Designing a minibinder against a Moritella viscosa S-layer domain-containing protein

The surface our binder covers is mostly loops, with a few strand residues among them. It belongs to an S-layer domain-containing protein from Moritella viscosa, and it mixes hydrophobic side chains with small polar ones and exposed backbone. The binder is a helical protein of 77 residues. All structures and binding effects here are computed predictions, not measurements.

Target sequence: MTLGKAGDAPVASNINIDKLSPTVGELLTGTYDFTDIDGDLEGISTFKWYANNTEILGATGLTYTLLNTEEGKTITFSVMPVASTGTPLTGTEQKSQETDRVGI

Starting binder: SDEDFEYFVSEAREVIEEEGLGAEEEEYFNAVLEAAEEDEELKEIFSSFSEGQREQMVYDLIRIVKRNLAKAEELSQ

Here is the predicted structure of the unmutated complex.
């Protein structure tokens, strides 16, 4: 058995969206786990939301309320994990699975 | 820029005063901001925030701080 050898960078995993069949106007919440093999605590991780794999500009919170512009598109949430200490502070962006296409 | 980051910190402090965080939560919150101040990549990300994005990010950070303190307490048995 071989444990993975991560560097000092933090890791986000289990990236999910709380609703898989969302509709316009619904509030979506992203969820994730944070781990750092050196034991550093999480800092100010950053987030993105995507519609049909294109970044939704300005949507950088843990939550996002769907607008009419997302109708018919799939939604993905991502986390770039950030540690509170250590070097590097930032890890690799990880994305959720896609939702169903946004309904009305 | 340093001015955009300083504005972000000022807004963040106003929010945590209104939220009434405990001493440990405030200490952790401030430590995260201090680390970010020394990281140019993070400062550039913060400088791109609109007013609404900054507000959302502060509340997200409060959620992160609370989650991590809960984990630390659990692990320190």
């Amino acid at each position: 058995m071989t444990l993975g050898k991560a560097g000092d960078a933090p890791v986000a995993s289990n990236i999910n969206i709380d609703k898989l069949s969302p509709t316009v106007g619904e509030l979506l919440t992203g969820t994730y786990d944070f781990t750092d093999i050196d034991g550093d605590l999480e800092g100010i991780s950053t987030f993105k939301w995507y519609a049909n794999n294109t970044e939704i500009l300005g949507a950088t919170g843990l939550t996002y309320t769907l607008l009419n512009t997302e109708e018919g598109k799939t939604i993905t949430f991502s986390v770039m994990p950030v540690a509170s200490t250590g070097t590097p502070l930032t890890g690799t962006e990880q994305k959720s699975q896609e939702t169903d296409r946004v309904g009305i | 820029s340093d001015e955009d980051f300083e504005y972000f910190v000022s807004e963040a402090r106003e929010v945590i005063e209104e939220e009434g965080l405990g001493a440990e939560e405030e200490e952790y919150f401030n430590a995260v901001l201090e680390a970010a101040e020394e990281d140019e990549e993070l400062k550039e990300i913060f400088s791109s925030f609109s007013e609404g994005q900054r507000e959302q990010m502060v509340y997200d950070l409060i959620r992160i701080v609370k989650r991590n303190l809960a984990k630390a307490e659990e692990l320190s048995q």

Each candidate makes one or two swaps in the reference, the best binder so far, and is compared with it.

1. Met57 to Phe changes a helix 4 residue that rests on the target's Ile44. Compared with the reference, it produces looser predicted binding. The ring reaches further, across target residues Ile44 to Phe47, but the binder's Asp60 loses contact with Phe47 and its Glu41 loses a hydrogen bond to the target's Thr90. The added bulk may disturb the surrounding fit.

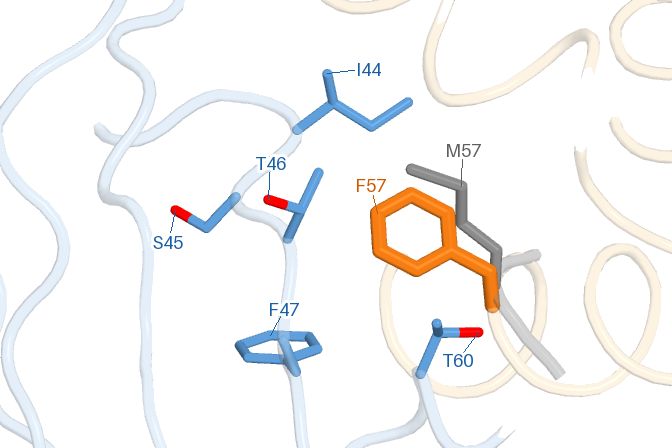
Met57 to Phe near target Ile44, Ser45, Thr46 and Phe47, with the old side chain gray, the new one orange and target residues blue. Throughout, dashed lines are the polar contacts of just the one model drawn; the text counts only contacts that most of the models share.

2. Gln56 to Asn and Asp60 to Val both fall in helix 4. Gln56 grazes the target's Gly61 and Thr63, while Asp60 lies against its Phe47, Gly61 and Leu62 and hydrogen-bonds to the Leu62 backbone. After these swaps, the binder is expected to bind far more loosely, and it has no reliable pose. Valine cannot make that hydrogen bond, a plausible cause, though Asn56 may contribute.

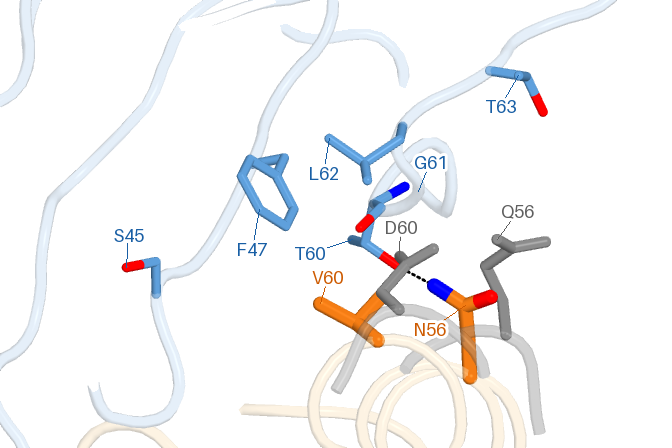
Asp60 to Val and Gln56 to Asn near target Phe47, Gly61, Leu62 and Thr63.

3. Tyr28 to Phe, in helix 2, comes with Leu42 to Met, in helix 3. Tyr28 touches the target's Leu41 and hydrogen-bonds to its Glu42 backbone; Leu42 sits on its Val82 and Thr90. Our model suggests that the pair leaves recognition about the same. Phe28 gives up the hydrogen bond but reaches the target's Ser84. Met42 adds the target's Ile44, which the binder's Phe46 and Met57 stop touching, so gains and losses may cancel.

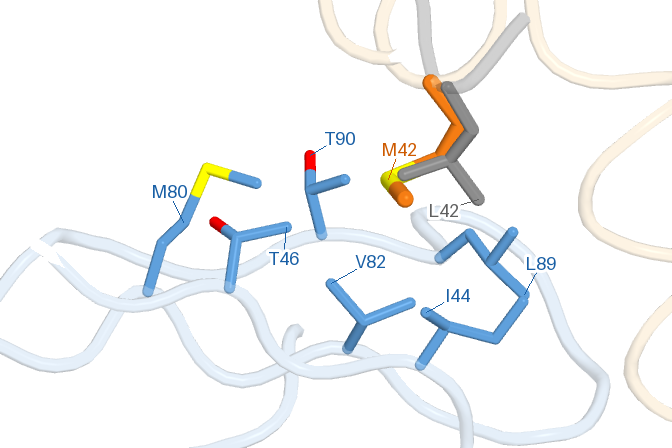
Leu42 to Met near target Ile44, Val82 and Thr90.

4. Phe8 to Leu shrinks a helix 1 residue that brushes the target's Ile44. Gln53 to Ala trims a helix 4 residue that touches the target's Gly58 and hydrogen-bonds to its Thr60. Together they produce looser predicted binding. Leu8 has no lasting contact, and Ala53 only skims Thr60. The lost hydrogen bond is a reasonable suspect, but either swap could matter.

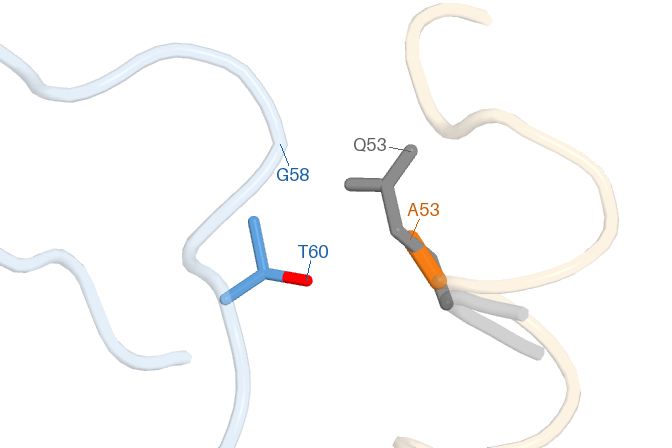
Gln53 to Ala near target Gly58 and Thr60.

5. Asp60 to Ser shortens the residue bonded to the target's Leu62 backbone, and Arg67 to Val replaces a helix 4 residue lightly touching the target's Tyr32 and Glu42. After both swaps, the binder is expected to bind more loosely. Ser60 only grazes the target's Phe47 and Gly61, and Val67 makes no regular contact. Serine is polar, but may be too short to reach the backbone.

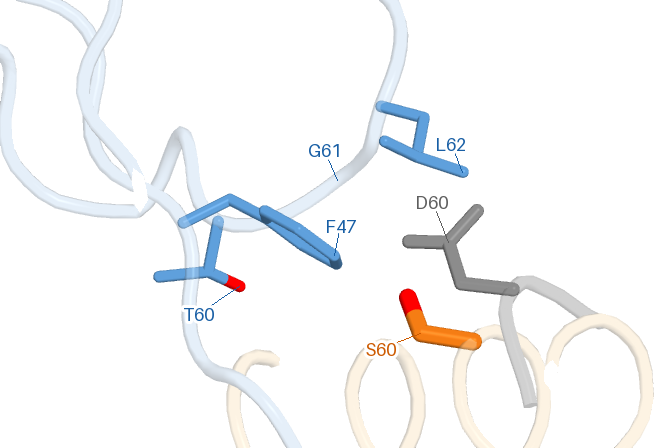
Asp60 to Ser near target Phe47, Gly61 and Leu62.

6. Asp60 to Asn removes the charge beside the target's Phe47 and Leu62 while keeping the shape. Our model suggests that this has little effect on recognition. Asn60 stays on Phe47 and hydrogen-bonds to the backbone of the target's Thr60 instead of Leu62. Size and hydrogen bonding appear to matter more here than charge.

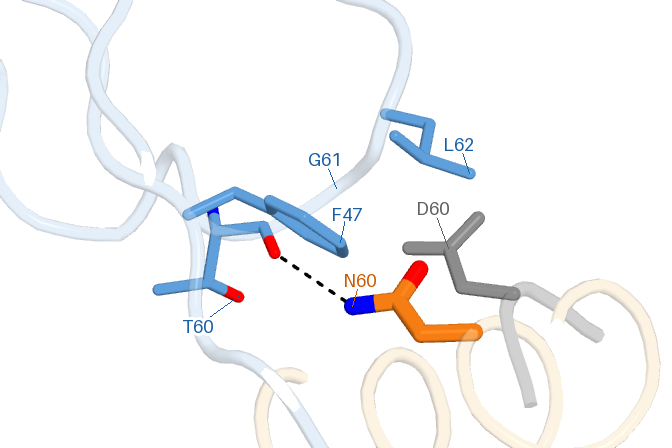
Asp60 to Asn near target Phe47, Thr60 and Leu62.

7. Glu41 to Phe replaces the helix 3 residue hydrogen-bonded to the target's Thr90, and Arg67 to Ile alters the light contact with its Tyr32 and Glu42. Predicted binding is equivalent to the reference. Phe41 lies on the target's Met80 and Thr90, perhaps making up for the hydrogen bond. Ile67 has no lasting contact, which hints that position 60 was the larger problem in candidate 5.

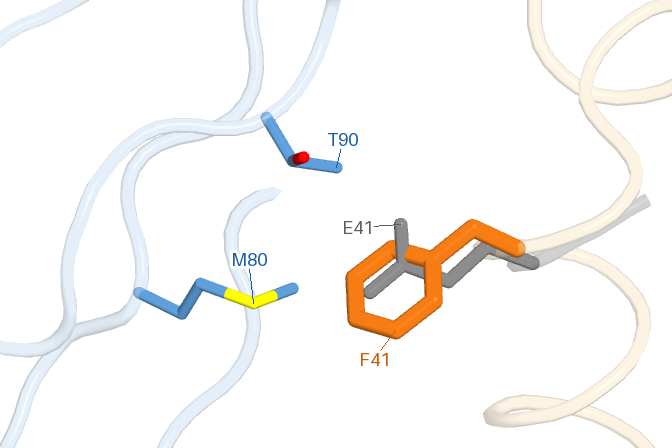
Glu41 to Phe near target Met80 and Thr90.

8. Asp2 to Ile and Glu6 to Arg change helix 1 residues that have no regular target contact. After these swaps, the binder is expected to bind tighter, and this candidate becomes the reference. Neither new residue engages the target, although the binder's Phe46 now touches the target's Thr46. Both proteins are acidic, so shedding negative charge might ease repulsion, but the contacts offer no clear explanation.

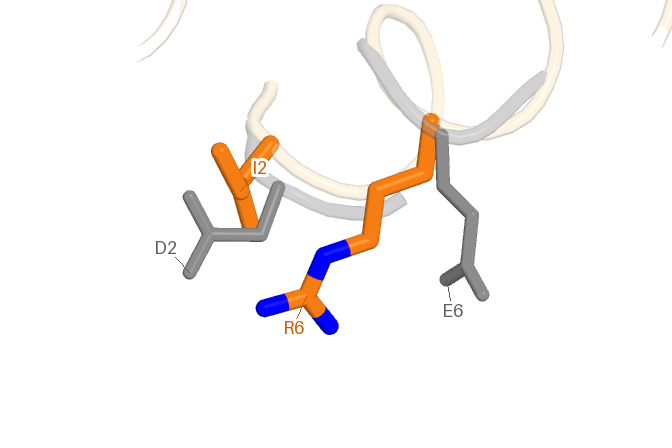
Asp2 to Ile and Glu6 to Arg, with no target residue close enough to draw.

9. Val32 to Ile enlarges a helix 2 residue on the target's Gly43 and Ile44, while Glu41 to Arg reverses the charge facing its Thr90. Our model suggests that recognition hardly changes. Ile32 touches the target's Gly43 and Ser84, and Arg41 rests on Thr90 without the hydrogen bond. That bond again looks dispensable.

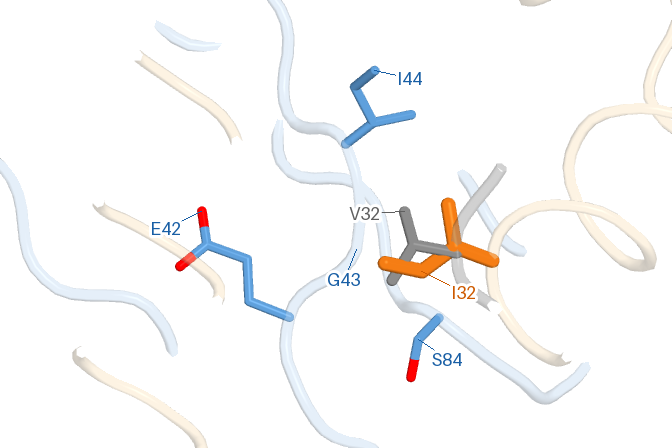
Val32 to Ile near target Gly43, Ile44 and Ser84.

10. Ala72 to Leu and Ser76 to Ala sit near the end of helix 4, where neither original residue keeps contact with the target. They produce predicted binding equivalent to the reference. Leu72 reaches the target's Leu41, while Ala76 stays clear. A hydrophobic contact at this edge seems to add little.

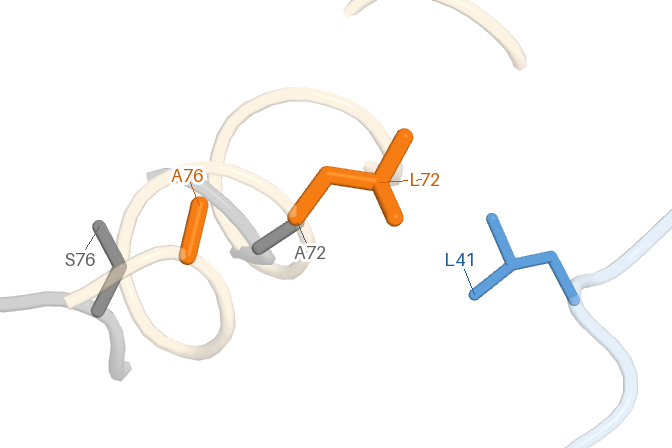
Ala72 to Leu and Ser76 to Ala, shown with target Leu41.

11. Phe46 to Tyr adds a hydroxyl to the helix 3 ring on the target's Ile44 and Thr46. Ile64 to Tyr enlarges a helix 4 residue against its Glu42. After these swaps, the binder is expected to bind far more loosely, and no convincing pose emerges. Burying a hydroxyl or crowding the loop could each be responsible.

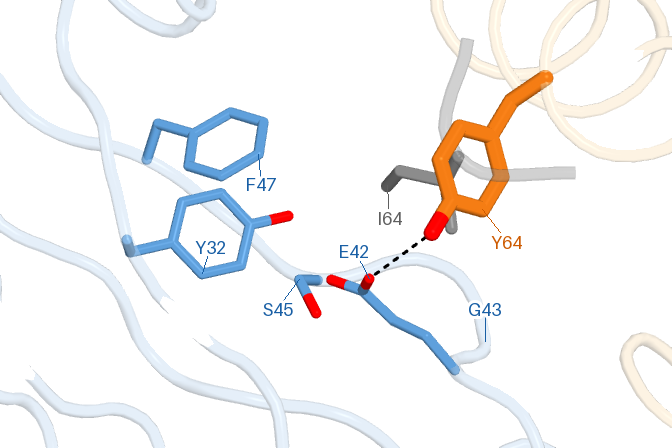
Ile64 to Tyr near target Tyr32, Glu42, Gly43 and Phe47.

12. Gln53 to Glu puts a charge on the residue that touches the target's Gly58 and hydrogen-bonds to its Thr60. Our model suggests that this hinders recognition. Glu53 touches both but loses the bond, and the binder's Phe49 and Phe46 slip off the target's Thr60 and Thr46, respectively. Glutamine's amide can donate a hydrogen bond where a carboxylate cannot, which may be the difference.

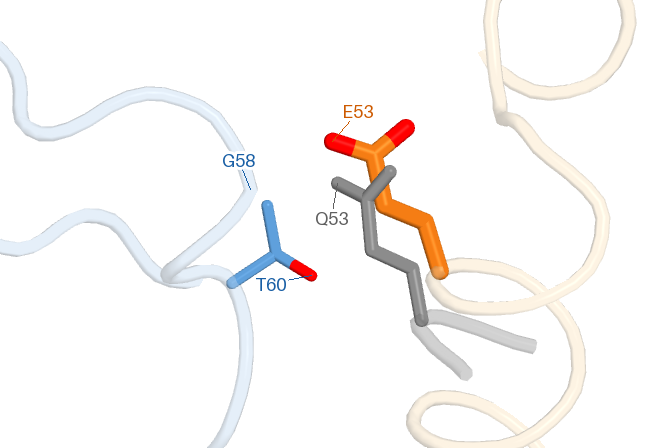
Gln53 to Glu near target Gly58 and Thr60.

13. Phe5 to Ser removes a helix 1 ring with no regular target contact. It produces tighter predicted binding, and this candidate becomes the reference. Ser5 does not engage the target either, so the contacts leave the gain unexplained.

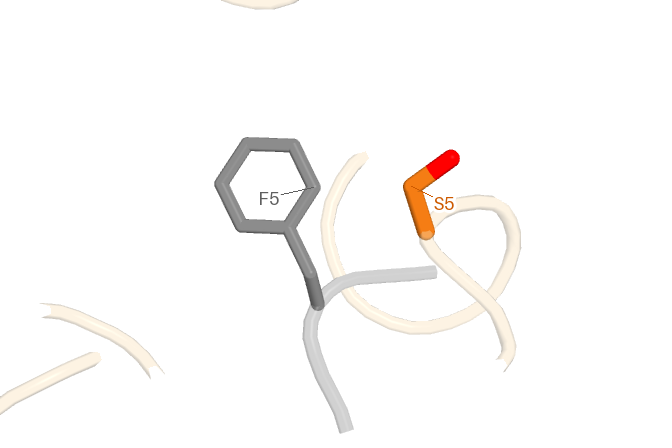
Phe5 to Ser, with the old binder laid onto the new pose and no target residue close enough to draw.

14. Asp60 to Asn, at the target's Phe47 and Leu62, is now paired with Ala72 to Leu, at a position without lasting contact. After both swaps, the binder is expected to bind as before. Asn60 again bonds to the target's Thr60 backbone, and Leu72 reaches its Leu41. The binder's Gln53 loses its hold on the target's Gly58 and Thr60, a loss the new contacts may offset.

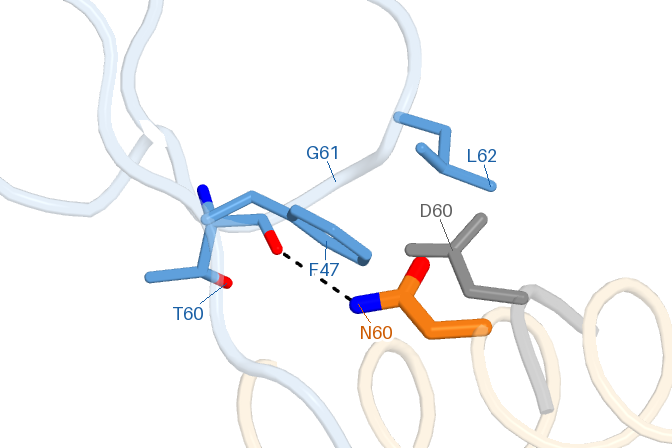
Asp60 to Asn near target Phe47, Thr60, Gly61 and Leu62.

15. Asp39 to Gly strips a loop side chain that rests on the target's Leu89, and Asp60 to Ile replaces the partner of its Leu62 backbone. Our model suggests that the pair severely hinders recognition, leaving no dependable pose. As with valine, a branched hydrophobic residue at 60 cannot supply the hydrogen bond, though glycine may also loosen the binder's loop.

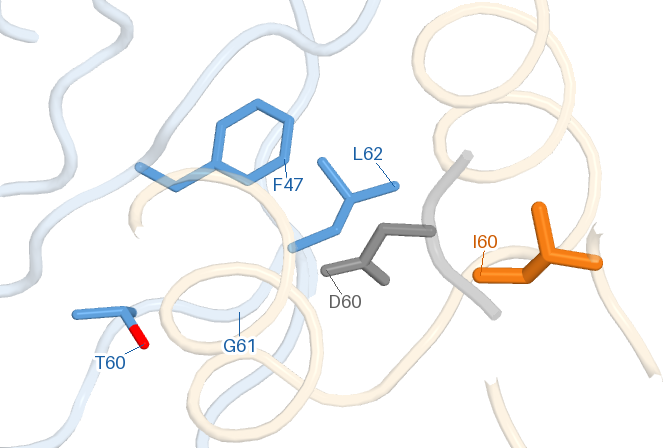
Asp60 to Ile, laid onto the earlier design's pose, near target Phe47, Gly61 and Leu62.

16. Ala35 to Arg lengthens a helix 2 residue that skims the target's Ser84 and Leu89, while Met57 to Ser shortens one lying on its Ile44. Together they produce tighter predicted binding, giving a new reference. Arg35 lies along Leu89 and hydrogen-bonds to the target's Gly86 backbone; Ser57 only brushes Ile44. Arginine's long stem and polar tip suit such a loop, but the smaller residue at 57 may also help.

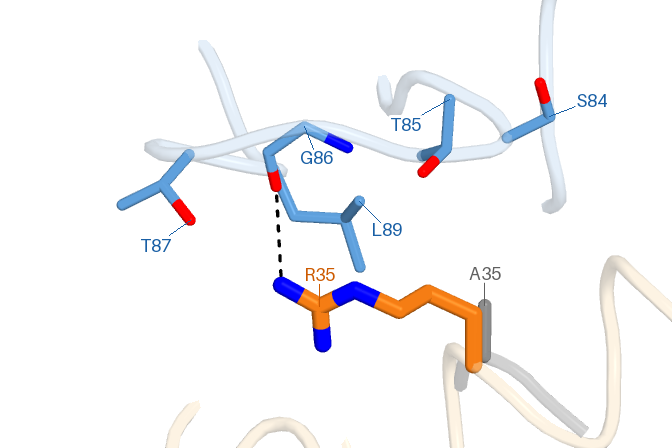
Ala35 to Arg near target Ser84, Gly86 and Leu89.

17. Phe8 to Tyr alters a ring that now sits on the target's Ile44, and Gln53 to Arg replaces the partner of its Gly58 and Thr60. After these swaps, the binder is expected to bind far more loosely. Tyr8 leaves Ile44, and Arg53 only grazes its loop, without the hydrogen bond. The binder's Val32, Leu42 and Phe46 also lose contacts, suggesting that one or both swaps shift the wider fit.

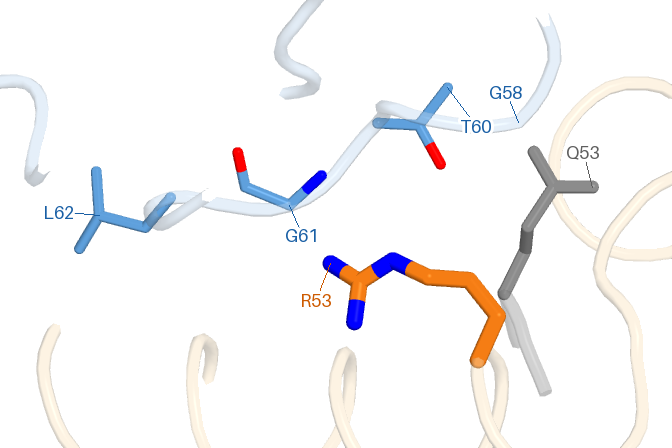
Gln53 to Arg near target Gly58, Thr60 and Gly61.

18. Glu38 to Gln neutralizes a helix 2 residue with no lasting target contact. Our model suggests that recognition is essentially unaffected. Gln38 stays clear too, so removing negative charge does not help everywhere.

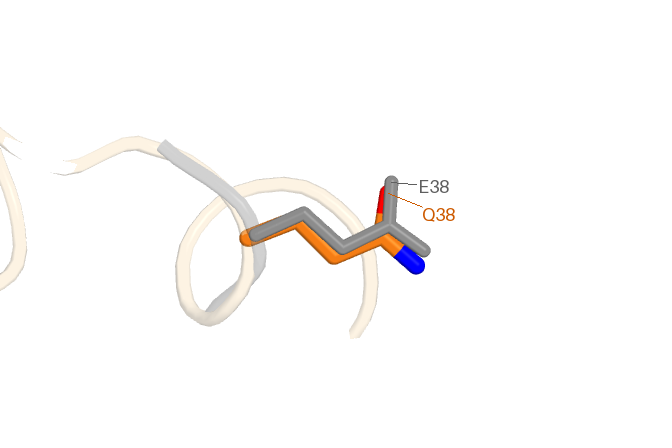
Glu38 to Gln, with no target residue close enough to draw.

19. Gln56 to Asp changes a residue grazing the target's Gly61, alongside Asp60 to Asn at its Phe47 and Leu62. The pair produces far looser predicted binding. Asp56 hydrogen-bonds to the target's Thr60 and the Gly61 backbone, and Asn60 to the Thr60 and Leu62 backbone. Yet across the interface, the binder's Leu42 leaves the target's Val82 and Thr90. Since Asn60 was tolerated earlier, Asp56 or the combination probably pulls the binder out of place.

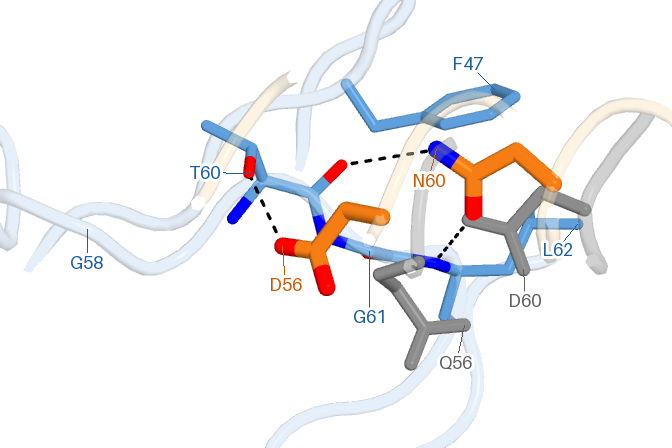
Asp60 to Asn and Gln56 to Asp near target Phe47, Thr60, Gly61 and Leu62.

The best design is candidate 16, which carries Asp2 to Ile, Phe5 to Ser, Glu6 to Arg, Ala35 to Arg and Met57 to Ser. It is predicted to bind far better than the starting binder, with a confidently modelled interface.

Final binder: SIEDSRYFVSEAREVIEEEGLGAEEEEYFNAVLERAEEDEELKEIFSSFSEGQREQSVYDLIRIVKRNLAKAEELSQ

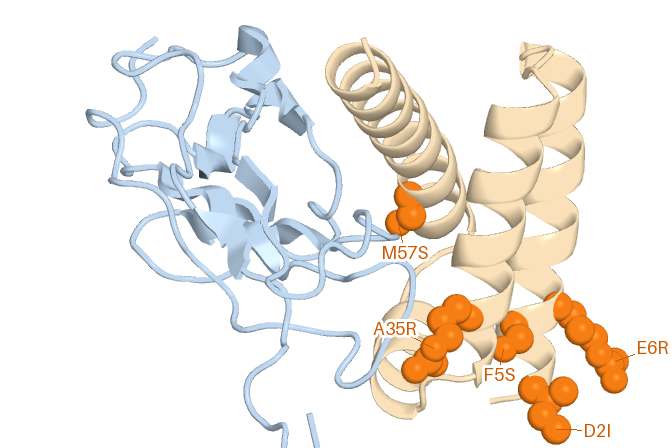
The final complex, with the target pale blue, the binder pale orange and side chains that differ from the start as orange spheres.

So what does this target want? The predictions favor hydrophobic cover for its Ile44, supplied by the binder's Phe8, Val32, Phe46 and Leu61, with Leu42 on the target's Val82 and Thr90. Around that, they favor polar side chains that reach the target's loops: Gln at 53 for Thr60, and Asp or Asn at 60 for the backbone near Leu62. Arg35, reaching the target's Gly86, is favored together with a small Ser57.

The binder's Ile64 and Arg67 meet the target's Glu42, the arginine through a salt bridge, although position 67 looked tolerant earlier, as did 41. In helix 1, the predictions favor Ile2 with Arg6, and Ser5, for reasons the contacts do not reveal.

They argue against Phe at 57 and Glu at 53. From paired swaps, with less certainty, they also discourage Ala or Arg at 53, Ser or branched hydrophobic residues at 60, shortening Gln56, and tyrosines at 46 and 64 together. Extra contacts in one spot are a poor guide when the rest of the interface loosens.